The target is a probable chorismate pyruvate-lyase from Gammaproteobacteria, and the starting design is a 63-residue minibinder built around four strands.

Target sequence: MPSKDFDRYAPSVLEDDNAIATPATDWYRSFSAAALKNPTIHGPLSHWLTLEGSLTRALQLRCREHFHVDILQEGFARPTVEEAHTLGIPVRQNAWIREVCLNGDNTPWVLARTIIPLATLSGRGRRLRNLGRRPLGAYLFSNPQWQRGPFETGLCHRVNRHQPMAARRSRFFSGHHTLLVGEYFLPTLCP

Starting design: MTLKGFIFDVEDYDPDEDRLFIYAKDENGDDWDLFFKKFSDGSLEFTKAYYNLELVNWEPEIL

Folding the sequences together gives this model.
């Protein structure tokens, strides 16, 4: 041990707060299943909910001038019970949770919530904690080790009209490692 | 840079934040995540560390 003269911080001095930036969401196995519950997602939002490939690249191509990422919150926190079950991790286990806003032309378009289990932070996966404003999608799609699983479609429980009404998410896999990426589409993306 | 008692495994530099990240193992094989601010002259300022993924009040001894 490189010194015995250190103390652990109390939990209340953690790097980031445990606040969740995304609304509570009901997840469905497919776009079609979610559309049966809320047919309004068949509109322009369906393009984004069913988009194949990199969402980040699609948003960049939509920009007229500038794409950027704002970090809303990032740190160790407990995922929701539903997220833990989806990832197959213990419900009491902290994970690295990253919440960002993807902006095009100074307009917020997508809230992204990523859950990275502790096992995924081993070896080279440790770099995921230093991603900063670099888009996670660019990292995942440029790294052939990561494969995207099937999308689920989410119907959000909005508390105001500025929150997303629908989302999508998928697990990514690299060997035995996994992470969960949720993308919540803001009203400004489909005005 | 060399830190007394560590074997570096991963380094990652984020130029937008001028933040250097080092994942290293200590002499006992325990995991450390070390964060530094990198200045234009190449010097580094230690900012924080995690010991086995828990934030700790600690500073490295730089060789």
């Amino acid at each position: 041990m490189p010194s015995k003269d250190f103390d652990r911080y109390a939990p209340s001095v953690l790097e980031d707060d445990n606040a969740i930036a995304t609304p509570a969401t009901d997840w469905y196995r497919s776009f079609s299943a979610a559309a049966l519950k809320n047919p309004t997602i068949h509109g322009p939002l369906s393009h984004w909910l069913t988009l194949e490939g990199s969402l980040t690249r699609a948003l960049q191509l939509r920009c007229r001038e500038h794409f950027h990422v704002d970090i809303l919150q990032e740190g160790f926190a407990r995922p929701t019970v539903e997220e833990a079950h989806t990832l197959g991790i213990p419900v009491r286990q902290n994970a690295w949770i990253r919440e960002v806003c993807l902006n095009g032309d100074n307009t917020p378009w997508v809230l992204a919530r990523t859950i990275i289990p502790l096992a995924t932070l081993s070896g080279r996966g440790r770099r995921l904690r230093n991603l900063g404003r670099r888009p996670l999608g660019a990292y995942l799609f440029s790294n052939p080790q990561w494969q995207r699983g099937p999308f689920e479609t989410g119907l959000c429980h909005r508390v105001n009209r500025h929150q997303p009404m629908a989302a999508r998410r998928s697990r990514f896999f690299s060997g035995h490692h996994t992470l969960l990426v949720g993308e919540y589409f803001l009203p400004t993306l489909c005005p | 840079m060399t830190l007394k008692g560590f074997i570096f495994d991963v380094e990652d530099y984020d130029p937008d934040e001028d933040r250097l990240f080092i994942y290293a193992k200590d002499e006992n094989g325990d995991d450390w995540d070390l964060f530094f601010k990198k200045f234009s002259d190449g010097s580094l300022e230690f900012t924080k560390a995690y010991y086995n993924l828990e934030l700790v009040n600690w500073e490295p001894e730089i060789l």

The binder sits across two parts of the target. Its strands lay acidic and aromatic side chains against an arginine-rich helix and the loop after it, from R126 to R134. Its W32, Y51 and C-terminal loop meet the target's N-terminal segment, from P2 to Y9. Every structure and binding effect here comes from computation, so treat them as plausible guesses rather than measurements. Mutations always refer to the binder, and each mutant is built on, and compared with, the best design so far.

E17->D is expected to reduce affinity. The binder's E17 forms a salt bridge with target R133, and the mutant cannot be placed with confidence. Aspartate keeps the charge but is one carbon shorter, so reach may matter here.

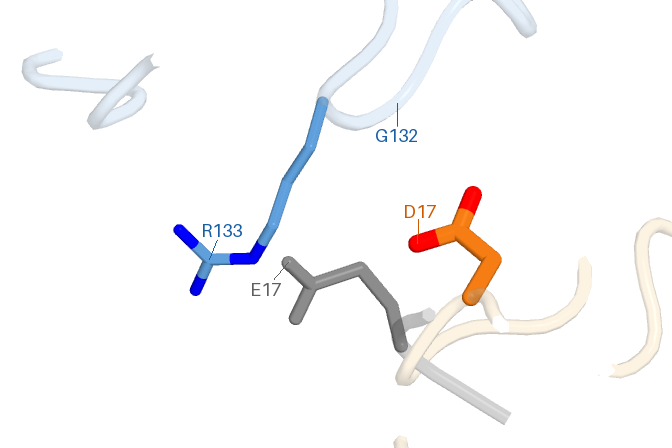
E17->D near target G132 and R133, with the old side chain in gray, the new one in orange and target residues in blue. Here and below, any dashes link polar atoms that lie close in one sampled model; the text counts only contacts that most of the models share.

E54->Y is predicted to bind better. The glutamate paired with target R8, whereas the tyrosine rests against target A10. A salt bridge exposed to water is often worth little, and covering a small nonpolar residue may be worth more. This becomes the best design so far.

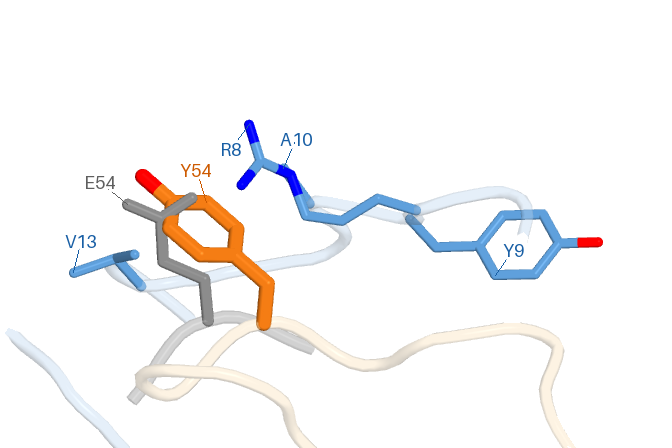
E54->Y beside target R8, Y9, A10 and V13.

The double mutant F21->Y/Y54->F is expected to be a weaker binder. It adds a hydroxyl to the ring lying on target R126 and N130 and removes one from the ring on A10. No reliable pose emerges, and either mutation could be responsible.

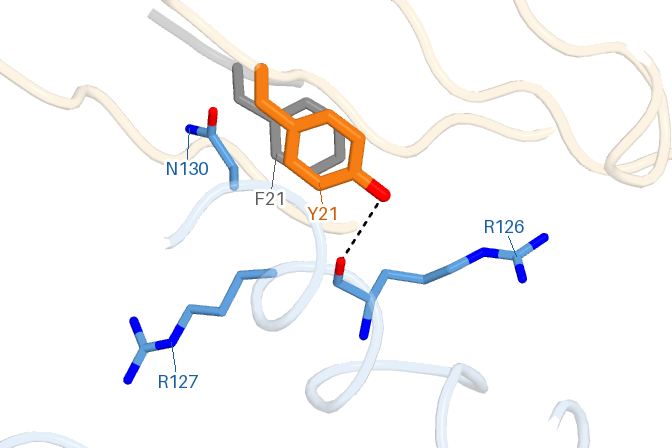
F21->Y with target R126, R127 and N130.

W32->I is inferior by the score. The tryptophan lies against the target's P2 and F6, and without it the binder's placement is uncertain. A short, branched isoleucine presumably covers those rings less well than a flat aromatic does.

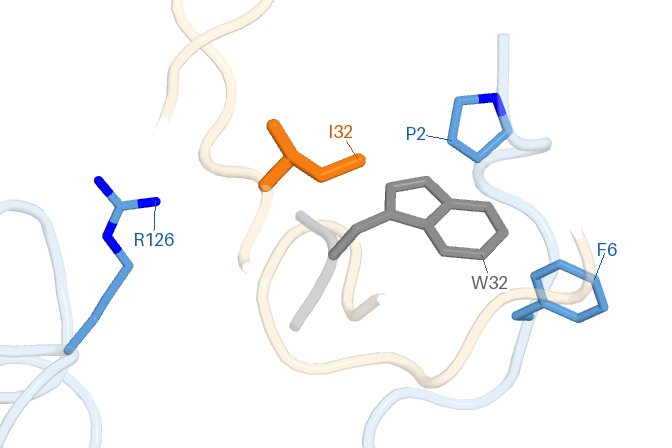
W32->I among target P2, F6 and R126.

E17->D/F21->W is predicted to bind worse, with no convincing pose. It shortens the acid that reaches target R133 and enlarges the ring over R126 and N130. Since E17->D was already unfavorable alone, we learn little about the tryptophan.

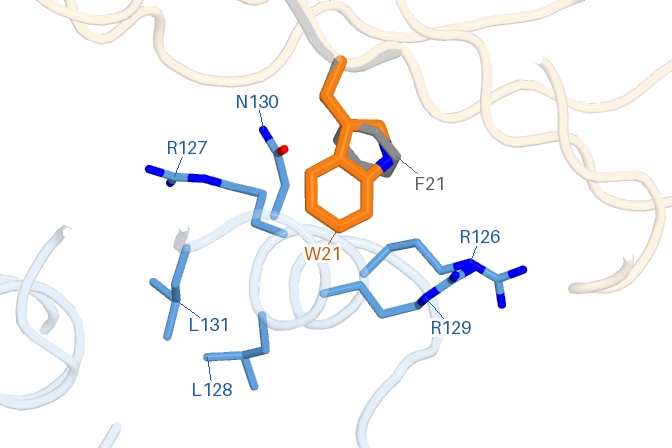
F21->W, overlaid on the earlier design's pose, with target residues R126 through L131.

D12->N/F21->M/Y23->K is expected to reduce affinity sharply. The binder's D12 forms salt bridges with target R127 and R134 and a hydrogen bond with N130, while its F21 and Y23 both lean on R126. The mutant has no dependable pose. Removing a negative charge and adding a positive one beside so many arginines is a plausible cause, but the mutations cannot be separated.

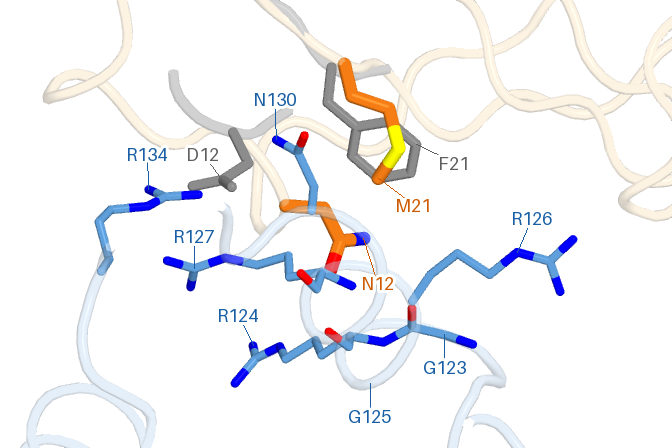
D12->N and F21->M, overlaid on the earlier design's pose, near target R126, R127, N130 and R134.

G5->Y/V10->K is predicted to bind much worse, and its position on the target is unresolved. The glycine only grazed target M1 and P2, and the valine lay against R127. Lysine may be repelled by that arginine, or tyrosine may not fit where glycine did.

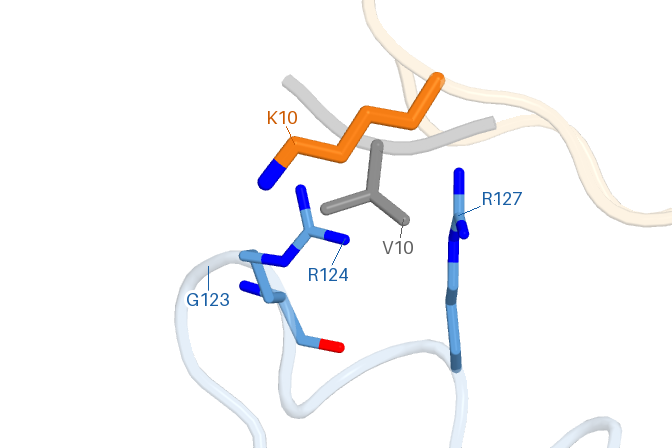
V10->K facing target G123, R124 and R127.

W32->Y is expected to be a far weaker binder. Tryptophan's contacts with the target's P2 and F6 give way to an uncertain pose. Tyrosine is smaller but still aromatic, and the contacts do not explain so large a drop in this design.

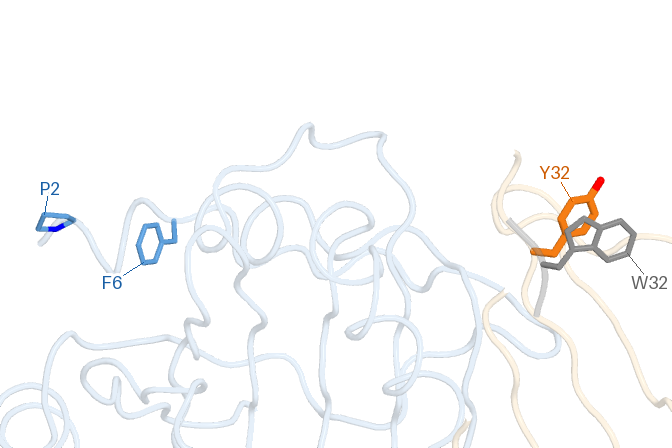
W32->Y next to the target's P2 and F6.

E27->Q/L55->V is far inferior by the score. The binder's E27 touched target M1 and hydrogen bonded to its backbone, while L55 made a backbone-to-backbone hydrogen bond with target Y9. The mutant finds no trustworthy placement. Valine's branching might disturb the loop, or the lost charge might matter.

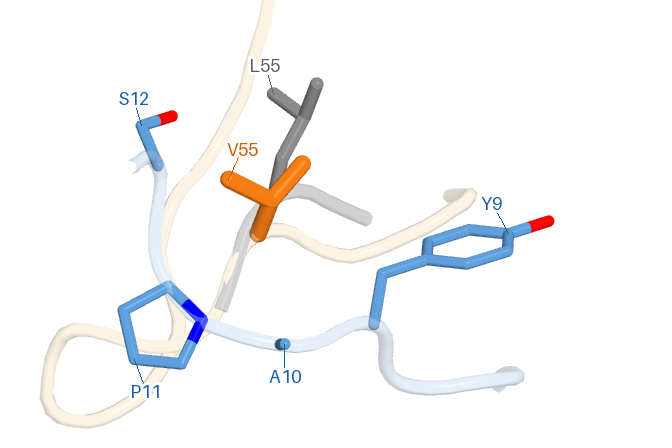
L55->V along target Y9, A10, P11 and S12.

Y50->Q is expected to reduce affinity greatly, leaving the pose in doubt. The tyrosine only brushes target R129 in the best design so far, so its contacts offer little explanation. The ring may help support the binder's own fold.

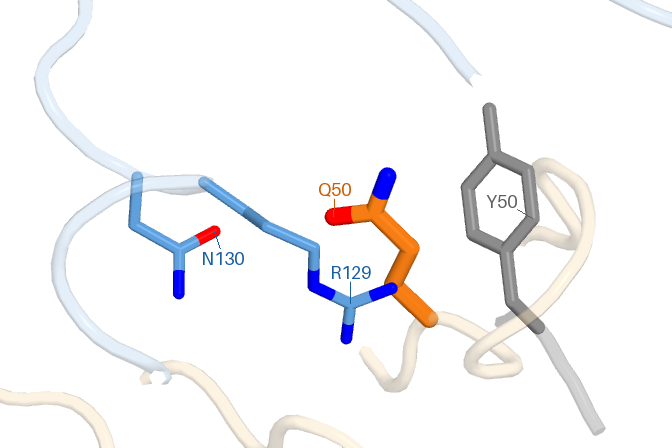
Y50->Q near target R129 and N130.

D12->N/D26->I is predicted to bind far worse and has no settled pose. Both mutations remove an acid: D12 paired with target R127 and R134, and D26 paired with target K4 while touching P2. Charge pairing is probably weakened at both parts of the site, though the share of each is unknown.

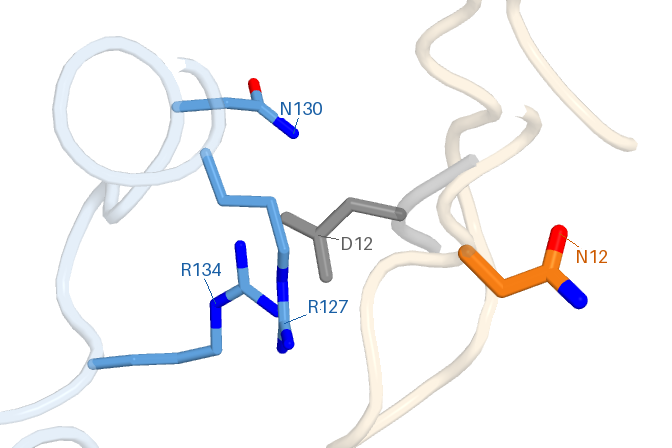
D12->N, overlaid on the earlier design's pose, with target R127, N130 and R134.

L53->R is expected to be a much weaker binder. The leucine nestles against target F76, R126 and R129, and the mutant cannot be positioned reliably. Arginine likely spoils a nonpolar contact while bringing like charges together.

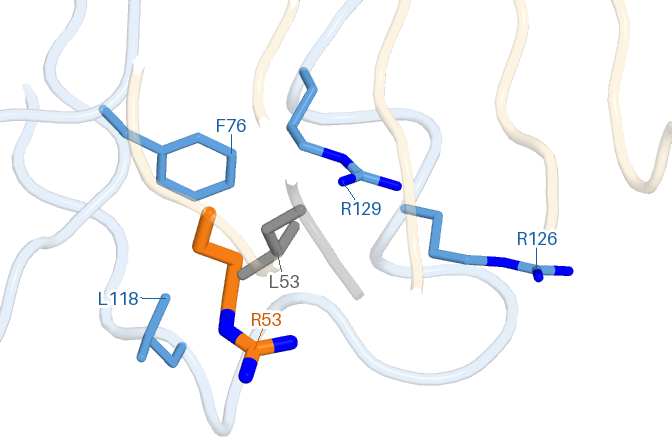
L53->R among target F76, L118, R126 and R129.

N28->T/L55->P is expected to enhance affinity. The threonine keeps asparagine's contact with target M1 and adds a hydrogen bond to target K4. The proline preserves the backbone hydrogen bond to target Y9, which it can accept through its carbonyl, and now sits against Y9 and P11. Its rigid ring may also steady the loop. Either mutation could be helping, and both are carried forward.

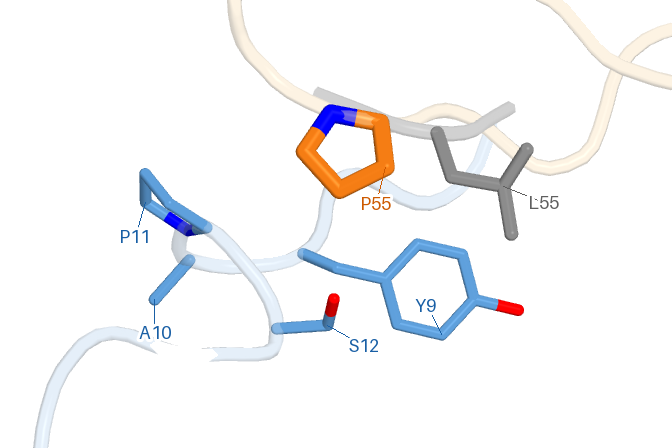
L55->P along target Y9, A10, P11 and S12.

R19->Y is predicted to bind much worse, with no credible pose. The binder's R19 hydrogen bonds to both the side chain and the backbone of target N130, which a stiff tyrosine probably cannot reproduce. Even on this basic surface, a positive residue can apparently be useful.

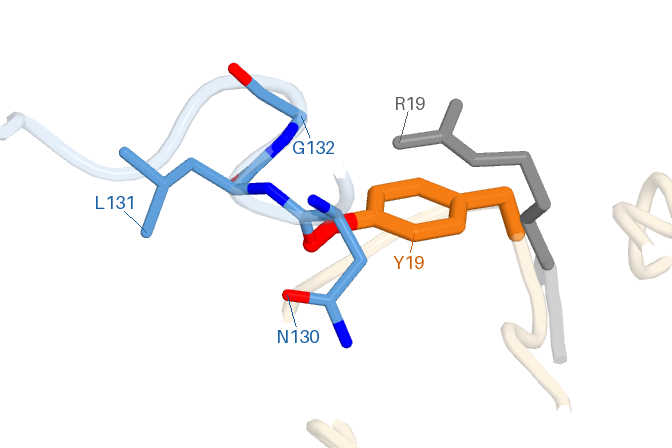
R19->Y beside target N130, L131 and G132.

D26->M/D33->N/P55->S is far inferior by the score. It removes the acids that pair with target K4 and with R126 and R129, along with the proline ring on Y9 and P11. The pose becomes uncertain, and any of these losses could contribute.

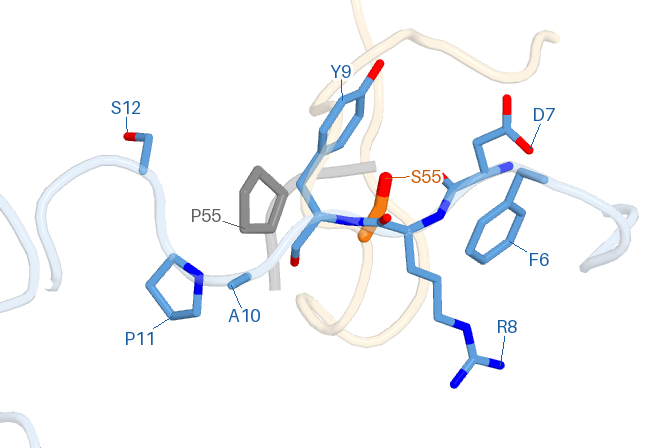
P55->S, overlaid on the earlier design's pose, with target residues F6 through S12.

V10->D is expected to be a stronger binder. Valine simply lay against target R127, while aspartate forms salt bridges with both R124 and R127, which likely explains the gain. Nearby, the binder's D9 now pairs with target R126, its E11 backbone bonds to R127, and its Y23 leans on R127. The binder's D12 loses its hydrogen bonds to target N130, and R19 loses its bond to that residue's backbone. This is now the best design so far.

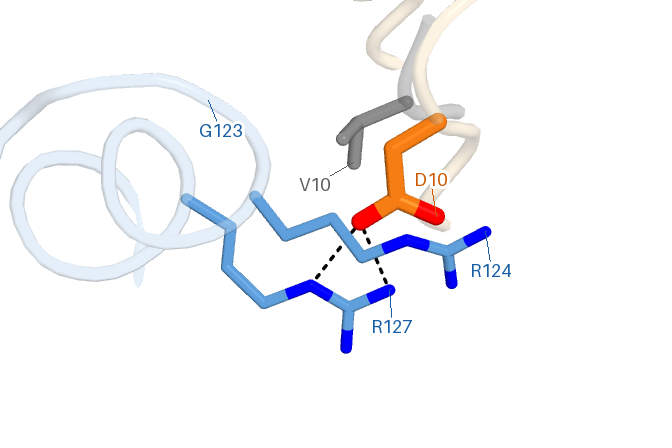
V10->D facing target G123, R124 and R127.

D26->S/Y50->M is expected to reduce affinity. Serine makes no consistent target contact where aspartate touched P2 and paired with K4, and methionine only skims target R129 where tyrosine lay against it. The binder shifts, losing its D10 packing against target R124, its E27 contact with M1 and its T28 hydrogen bond to K4. Both mutations may loosen the fit.

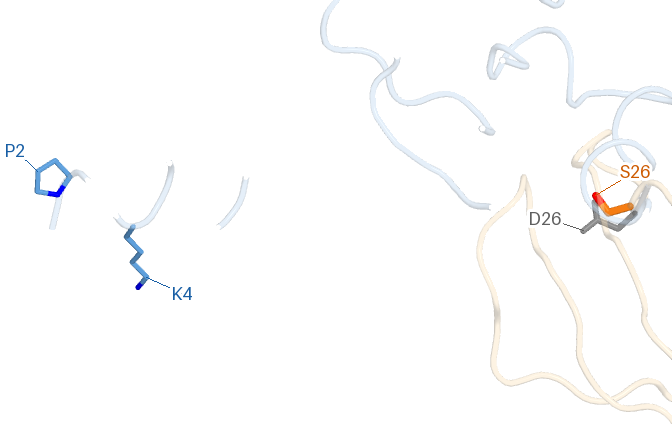
D26->S near the target's P2 and K4.

E11->L/F21->M/W32->Y is predicted to bind better, and all three mutations are kept. The binder's L11 retains the backbone hydrogen bond to target R127, and M21 rests on N130 as phenylalanine did. Y32 keeps the contact with the target's F6 and the backbone bond to R126, but leaves P2. The binder's R19 regains its bond to the backbone of target N130. These modest changes do not clearly explain the gain. W32->Y was strongly unfavorable alone in an earlier design, and F21->M was part of a poor mutant, so their effects may depend on the surrounding sequence.

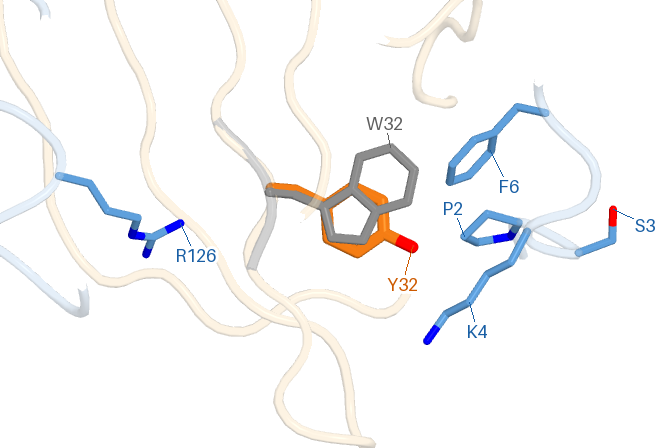
W32->Y with the target's P2, S3, K4, F6 and R126.

That mutant is the best design overall. It carries V10->D/E11->L/F21->M/N28->T/W32->Y/E54->Y/L55->P, has a confidently modelled interface, and is predicted to bind far better than the start.

Final design: MTLKGFIFDDLDYDPDEDRLMIYAKDETGDDYDLFFKKFSDGSLEFTKAYYNLYPVNWEPEIL

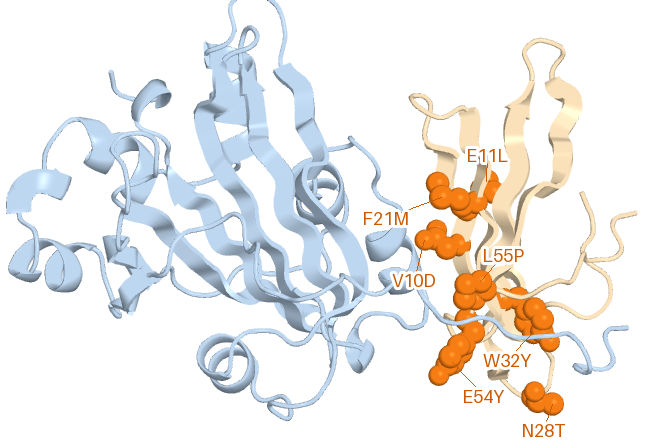
The final complex, with the target in pale blue, the binder in pale orange and side chains that differ from the start as orange spheres.

Above all, the predictions favor acids facing this target's positive charges. The binder's D10 pairs with target R124 and R127, D12 with R127 and R134, and D14 with R134. Its D9, D31 and D33 gather around target R126, with D33 also reaching R129, while D26 and D30 meet target K4. Against target R133, binder position 17 does better with glutamate than with aspartate.

Between the charges, the predictions favor an arginine at binder position 19 for hydrogen bonding to target N130, a nonpolar leucine at 53 and a tyrosine at 50 beside target R129. The target's N-terminal segment suits rings and backbone pairing: the binder's Y51 and W58 lie on the target's F6, Y54 and P55 cover P11, and the backbones of P55 and N57 bond to target Y9 and D7. An aromatic at binder position 32 also meets the target's F6, although the choice of ring seems to depend on context.

The mutants predicted to bind worse suggest what to avoid: neutralizing the acids at binder positions 12, 26 and 33, putting positive charges at 10, 23 or 53, and replacing R19 or Y50. The warnings about 19, 50 and 53 rest on single mutations, while the others come from combinations and are less certain.